Q: The target is the bacterial selenoprotein B of glycine/betaine/sarcosine/D-proline reductase.

Target sequence: MTFSYVQFMTELMAPRPYPRQPDFEPPRLTALRKPLSESTVGIFTSAGVQIRSDKPLAETNDLSYRLIDRSVPYSALSVAHQTPVRVWALEDLNVAFPRDRLAELEAEGTIGRLAPQAVSMVGSITMFTELLQKTVPAIQRDLEEQGVDLLFLFPF

Starting minibinder: SYYSSLFFLYPIASALLASDDDDDELEVRDDPDGVVFSRPDNPIRIVIPEYFRGLLASADDEEELAEAYRKLRSDKYYKAIKDFLERL

Here is the predicted structure of the unmutated complex.
């Protein structure tokens, strides 16, 4: 399939869902290939979570992303995204990056494991063509290399 | 704003599941618990949970947005994530 940015944005930004007919069931999704308790769960955040000592993410139009190892303590992380609500993420990073909550679910066996690295970038991007043609395929490869079965997207 | 972040995440979710095979359909389901994306030929399922989406998207001003963020910091956030994952 040749990717069409225009078609993709048109479908996603369309103002209406197709209405559900009253007596029809919702569309079925392809089932997980593994039980949830055997699945690897990954994290994607648009909050610009980064290691504090690294070169900072730019606040807008930064097409790079970070892979945040699950062993990195929250005390070593910062948030690059410039929004008025950033202050609440700095008080409890789980607001934008709920790694602790997913790790708790891993420990109780609800999920098989938390993926070793979370994906983080700043969501203030207007360069959609390069985002979709270069950045996203790179992220896809990283997720596949980690064996991610379910990706949990956290808006910010 | 949070609304701008939602418009960013939907294209990302769709593109992460993109295939070179034009015959495969992207499956998008607006579940009561969130938006779920999948494709038959891709092993990854992608989710944007409704608790995040609904809570933050419903705020009309800064005071409502601040209240929404306070709720996300509560223990109910853990339960919402757990409940959503268990229904997949």
């Amino acid at each position: 399939m040749t990717f069409s940015y225009v078609q993709f944005m048109t479908e996603l930004m369309a103002p209406r869902p197709y209405p559900r007919q009253p007596d029809f069931e919702p569309p079925r999704l392809t089932a997980l290939r593994k039980p949830l308790s055997e699945s690897t769960v990954g994290i994607f955040t648009s909050a610009g979570v980064q290691i504090r000592s690294d070169k900072p993410l730019a606040e807008t139009n930064d097409l790079s992303y970070r892979l945040i190892d699950r062993s990195v303590p929250y005390s070593a992380l910062s948030v690059a995204h410039q929004t008025p609500v950033r202050v609440w993420a700095l008080e409890d990073l789980n607001v934008a990056f709920p790694r602790d909550r997913l790790a708790e679910l891993e420990a109780e066996g609800t999920i098989g494991r938390l993926a070793p690295q979370a994906v983080s970038m700043v969501g203030s991007i207007t360069m959609f063509t390069e985002l979709l043609q270069k950045t996203v395929p790179a992220i896809q490869r990283d997720l596949e290399e980690q064996g991610v079965d379910l990706l949990f997207l956290f808006p910010f | 704003s949070y609304y701008s972040s939602l418009f960013f995440l939907y294209p990302i979710a769709s593109a992460l599941l993109a295939s070179d095979d034009d015959d495969d359909e992207l499956e998008v389901r607006d579940d009561p618990d969130g938006v779920v994306f999948s494709r038959p030929d891709n092993p990854i399922r992608i989710v944007i949970p409704e608790y995040f989406r609904g809570l933050l998207a419903s705020a009309d001003d800064e005071e409502e947005l601040a209240e929404a963020y306070r709720k996300l910091r509560s223990d109910k956030y853990y339960k919402a994530i757990k409940d959503f994952l268990e229904r997949l």

All structures and binding effects here are computed, and would take experiments to confirm.

What do the binder substitutions D20V, in a loop, and F52I, in helix 2, do?

A: D20 has no lasting target contact, while F52 rests against target F154 and P155. The pair is predicted to be harmless, and the start remains the running best. V20 also stays clear of the target, and I52 keeps P155 but loses F154, suggesting that the ring is dispensable.

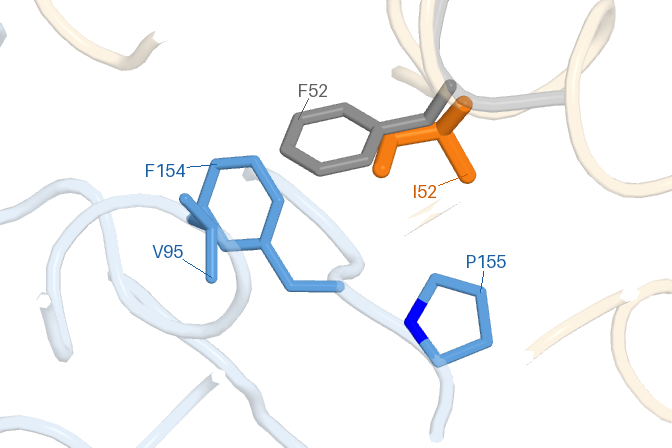
Binder F52I near target V95, F154 and P155, with the old side chain gray, the new one orange and the target's residues blue. In every panel, a dashed line is a polar contact in that particular model; a bond that most other predictions lack is treated as absent in the text.

Q: What about Y69F in binder helix 3?

A: Y69 lies against target V85, W88, V95 and F156. Predicted binding is essentially unchanged, so the substitution is not kept. F69 touches the same residues, so the hydroxyl seems to add little here.

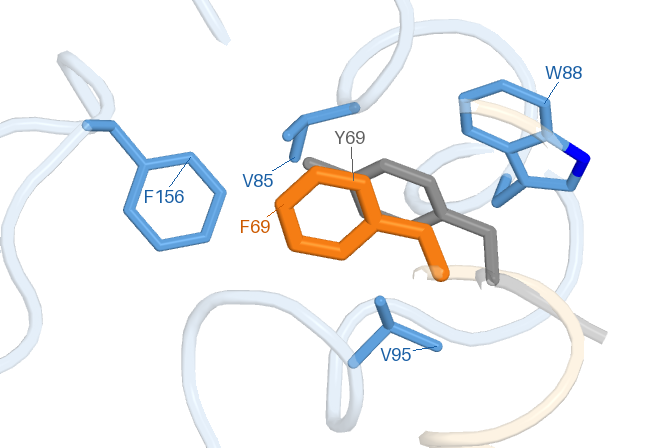
Binder Y69F beside target V85, W88, V95 and F156.

Q: And Y10F in binder helix 1 with I81L in helix 4?

A: Y10 touches target L12, and I81 meets target P98 and F152. This design is predicted to bind about as tightly as the running best, which stands. F10 has no steady partner, while L81 adds target L102. The changes may offset each other, or both may matter little.

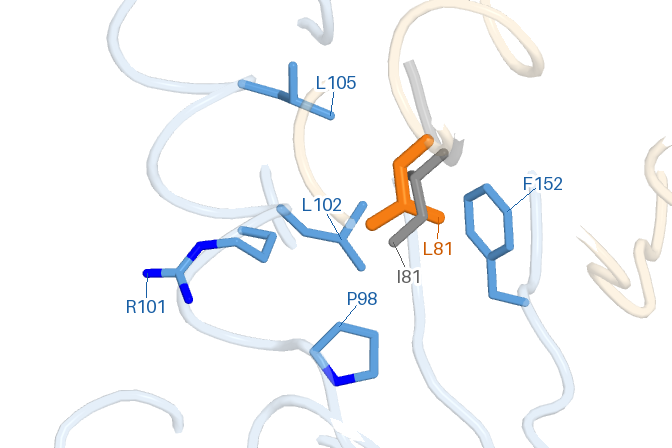
Binder I81L among target P98, L102 and F152.

Q: How does I44L fare, in the binder loop before strand 3?

A: I44 only grazes target L143, V148, D149 and L151. With leucine, the design is predicted to bind more tightly and becomes the running best. L44 settles against target V148, D149 and L150. The two side chains are the same size, so shape is the likely reason: branching farther from the backbone may fit this surface better.

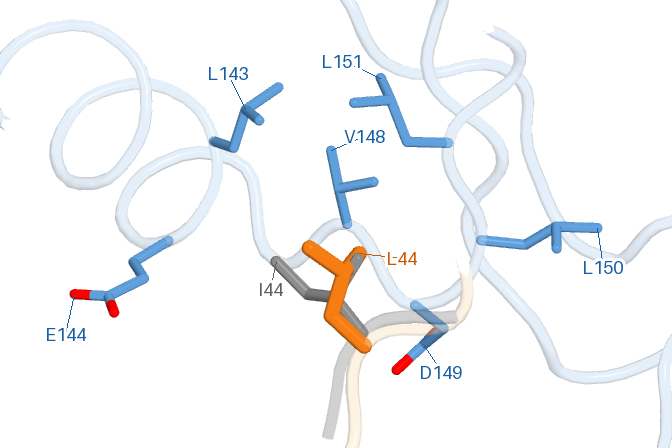
Binder I44L near target L143, V148, D149, L150 and L151.

Q: What if the binder takes S5E and L6M in helix 1, I48E in strand 3 and L85E in helix 4?

A: S5 brushes target F156, and L6 touches target Y5. I48 covers target L153 and P155, and L85 covers target L36 and F152. The design is predicted to bind far more weakly and is dropped. The binder shifts: E5 hydrogen-bonds to target S46 and H81, M6 skims target Y5 and M9, and E48 and E85 trade their hydrophobic patches for target Y5 and F3, respectively. Burying charge is costly, so those two glutamates are plausible culprits, though neither is tested alone.

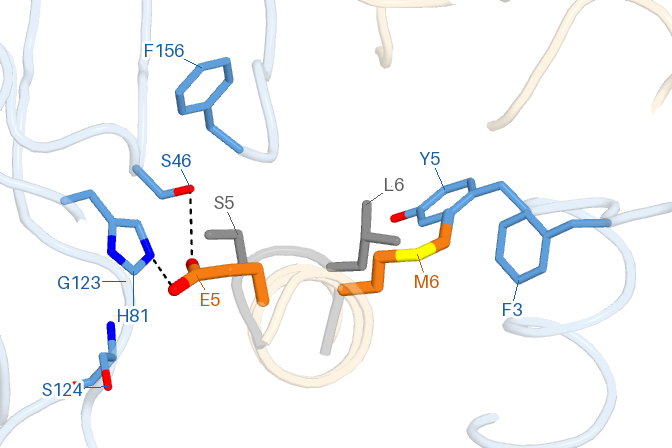
Binder S5E and L6M near target Y5, S46, H81 and F156.

Q: What comes of F7S and Y10F, both in binder helix 1?

A: In the running best, F7 touches target F8, and Y10 touches target M9, M13 and Y18. The substitutions are predicted to be harmless, but are not adopted. S7 meets target Y5, with a backbone hydrogen bond, and F10 finds target F3, Y5 and F8. This easy exchange of partners suggests that the target's N-terminal region is undemanding.

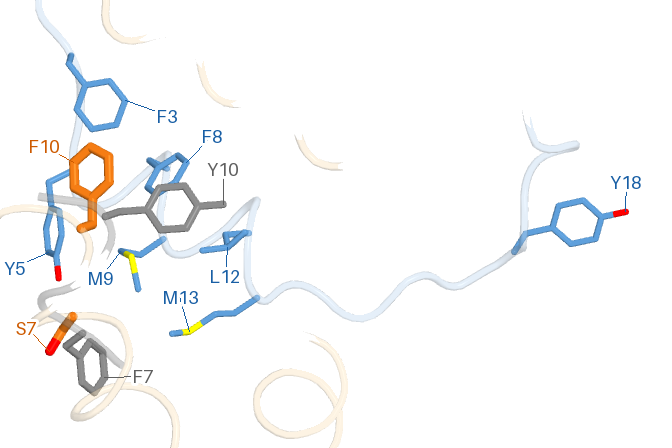
Binder F7S and Y10F near target F3, Y5, F8, M9, M13 and Y18.

Q: How does Y69F do now that the binder carries L44?

A: Here Y69 contacts target V85, W88 and V95. The predicted effect is again neutral, and tyrosine stays. F69 exchanges target V95 for F156, and binder A66 reaches target P84. Either aromatic ring appears to serve this hydrophobic patch.

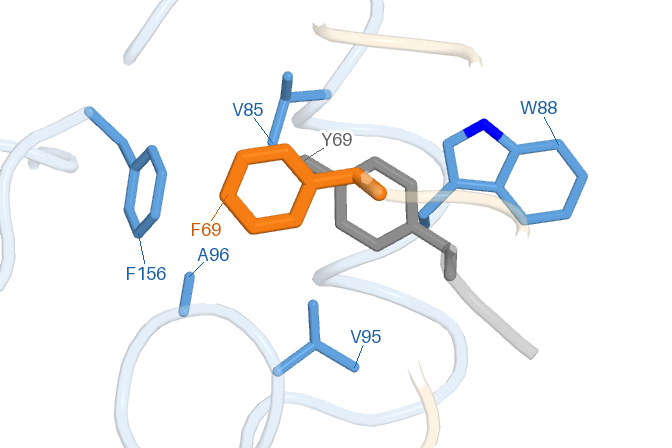
Binder Y69F with target V85, W88, V95, A96 and F156.

Q: And S5D alone, in binder helix 1?

A: S5 has only a glancing contact with target F156. Aspartate is predicted to be harmless, leaving the running best as it is. D5 hydrogen-bonds to target S46, H81 and the backbone of F156. Those bonds may merely repay the cost of stripping water from the charge.

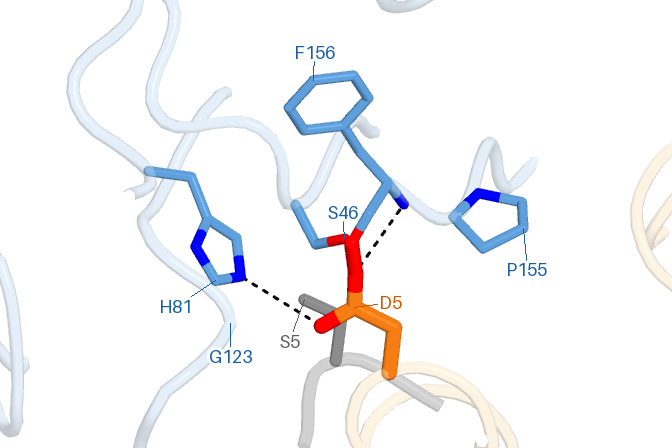
Binder S5D beside target S46, H81 and F156.

Q: What does V28I do in binder strand 1?

A: V28 just reaches target P27 and L29. The design is predicted to bind much as before, so valine is retained. Though larger, I28 finds no consistent partner, so the position is probably peripheral.

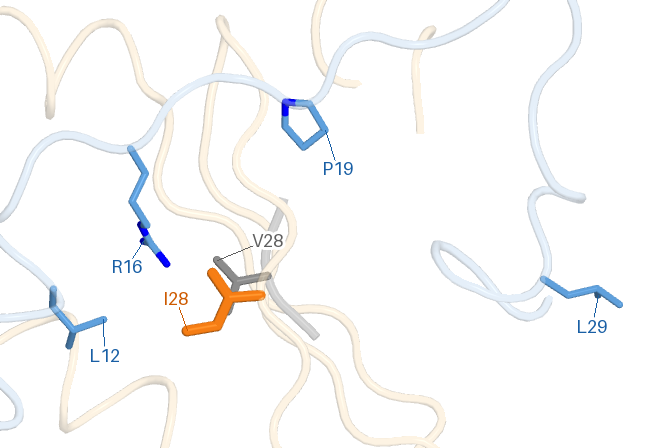
Binder V28I with target L12, R16, P19 and L29.

Q: What about combining Y2F and L9F in binder helix 1, R45T in strand 3 and Y78R in helix 4?

A: Y2 has no stable contact, and L9 sits against target F44, L153 and P155. R45 touches target L32, hydrogen-bonds to the backbone of target T30, and pairs its own backbone with target D149 and L151. Y78 lies along target R101, E104 and L105 and hydrogen-bonds to E108.

The combination is predicted to be helpful and becomes the running best. The binder repositions, with F2 still free and F9 adding target S46 and F154. T45 keeps the strand pairing, gains target L150 and bonds to the backbone of target A31, while R78 retains only target R101. Fuller packing at positions 9 or 45 may contribute, but no single substitution can be credited.

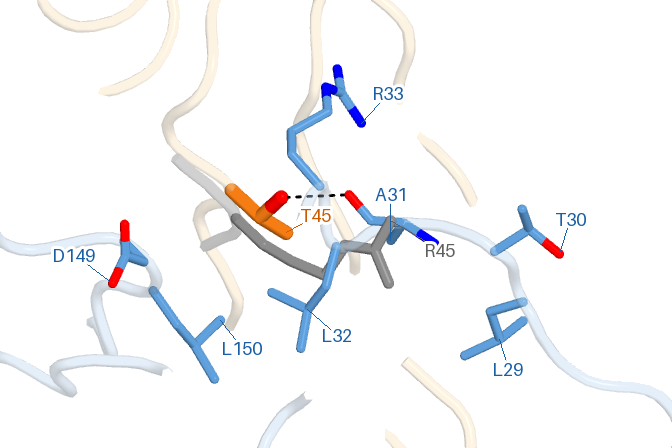
Binder R45T near target T30, A31, L32, D149 and L150.

Q: What happens with F84N in binder helix 4?

A: F84 leans on target L29. Asparagine is predicted to be harmful, so phenylalanine stays. N84 hardly reaches target F152, and the binder moves, rearranging its contacts with the target's N-terminal region. A small polar side chain probably cannot replace the ring's hydrophobic support.

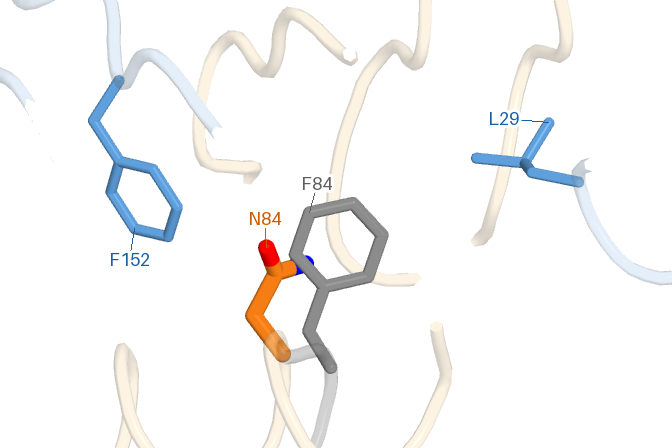
Binder F84N with target L29 and F152.

Q: And P49S in binder strand 3 together with F52I in helix 2?

A: P49 contacts target F152 and F154, and F52 contacts target F154 and P155. This design is predicted to bind more tightly, and both substitutions carry forward. S49 keeps proline's partners and adds a backbone-to-backbone hydrogen bond with target L153, while I52 only skims target V95 and P155. Binder L56 and L72 also gain target W88.

Serine has the backbone NH that proline lacks, so it likely extends the strand pairing. F52I was neutral alongside D20V, which also points toward P49S without isolating it.

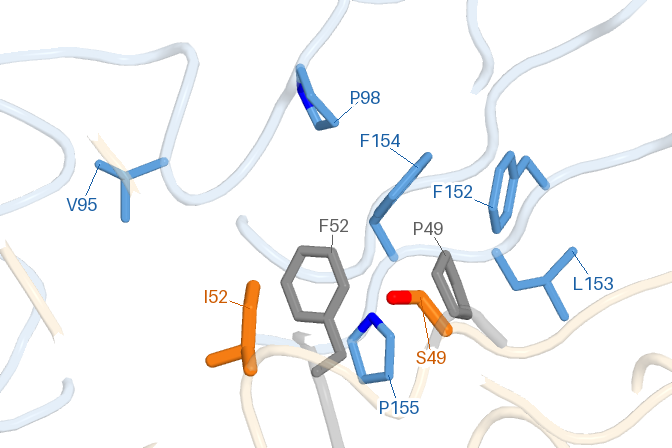
Binder P49S and F52I near target V95, F152, L153, F154 and P155.

Q: How do Y10R in binder helix 1 and D31E in strand 1 fare?

A: Y10 now touches target F8, and D31 touches target L29. Together they are predicted to be helpful, giving a new running best. R10 lies against target M13, which binder Y3 releases, and E31 has no regular partner. These contacts do not explain the gain.

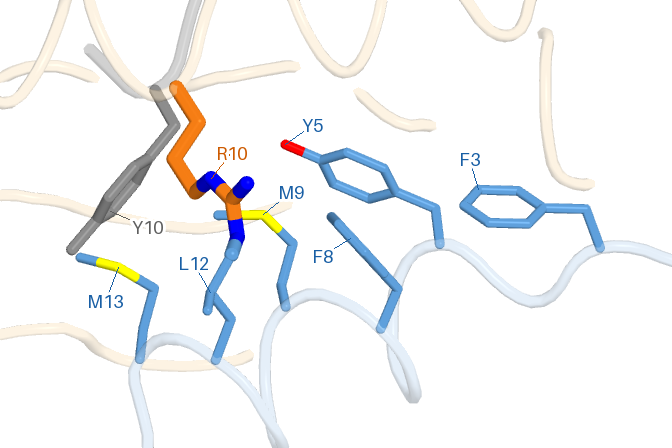
Binder Y10R near target F8, M9, L12 and M13.

Q: What about Y77H in binder helix 4 with L88I at the C-terminus?

A: Y77 covers target V95 and P98 and hydrogen-bonds to the V95 backbone, while L88 meets target L32 and L150. The design is predicted to bind more weakly and is set aside. H77 keeps only P98. I88 holds both partners and adds backbone bonds to target T30 and A31, but binder T45 loses its packing against target L32 and L150. Histidine's shorter reach or the disturbance around T45 could be responsible.

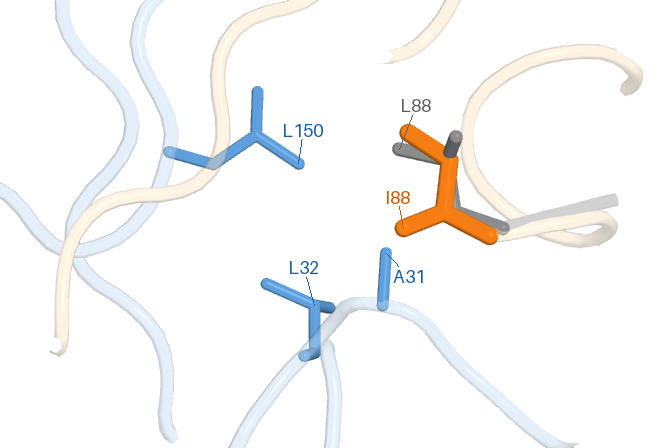
Binder L88I beside target A31, L32 and L150.

Q: And F9L in binder helix 1 with V47I in strand 3?

A: F9 nestles among target F44, T45, S46, L153, F154 and P155. V47 touches target F152 and pairs its backbone with target L151 and L153. The substitutions are predicted to be harmless, and the running best stands. L9 retains only F44, L153 and P155, while I47 keeps its pairing and adds target L150. Either that gain offsets the loss, or the ring at position 9 is not essential.

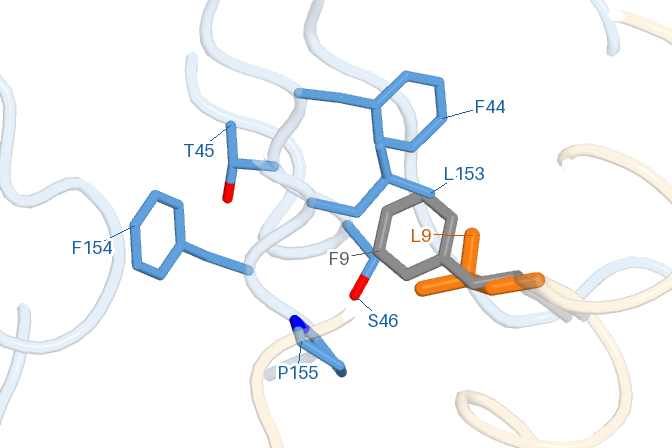
Binder F9L among target F44, T45, S46, L153, F154 and P155.

Q: Which design is best overall?

A: It carries Y2F, L9F, Y10R, D31E, I44L, R45T, P49S, F52I and Y78R. It is predicted to bind far more tightly than the start, with a confidently modelled interface.

Its sequence: SFYSSLFFFRPIASALLASDDDDDELEVRDEPDGVVFSRPDNPLTIVISEYIRGLLASADDEEELAEAYRKLRSDKYRKAIKDFLERL

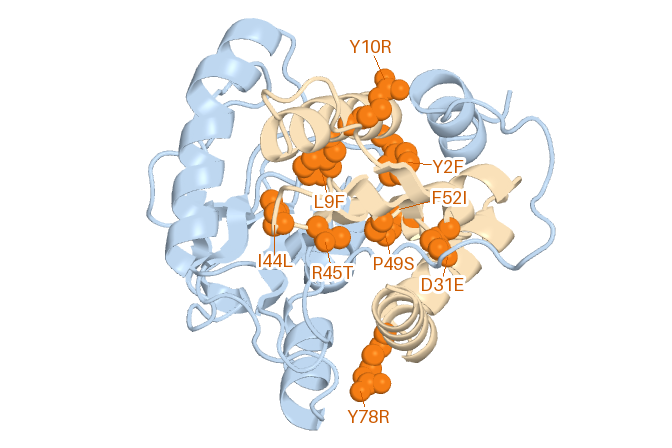
The final complex, with the target pale blue, the binder pale orange and side chains that differ from the start as orange spheres.

Q: So what does this target want from a binder?

A: The predictions favor a strand whose backbone, at binder positions 45, 47 and 49, pairs with target D149, L151 and L153, probably best without proline at 49. Just before it, leucine at 44 is the one gain traced to a single substitution.

They also favor hydrophobic side chains on both flanks. On one, binder F8, F9, I12 and L16 cover the surface around target F44, L131 and V136. On the other, an aromatic ring at binder 69 meets target W88, and binder F84 and L85 meet target F152. Binder Y77 supplies a ring and a hydrogen bond at target V95, and in the final model binder R78 and K82 form salt bridges with target E108.

The predictions disfavor asparagine at binder 84 and, less certainly because they come in combinations, glutamate at 48 and 85 and the pairing of H77 with I88. Extra hydrogen bonds alone, as with binder D5, need not improve predicted binding.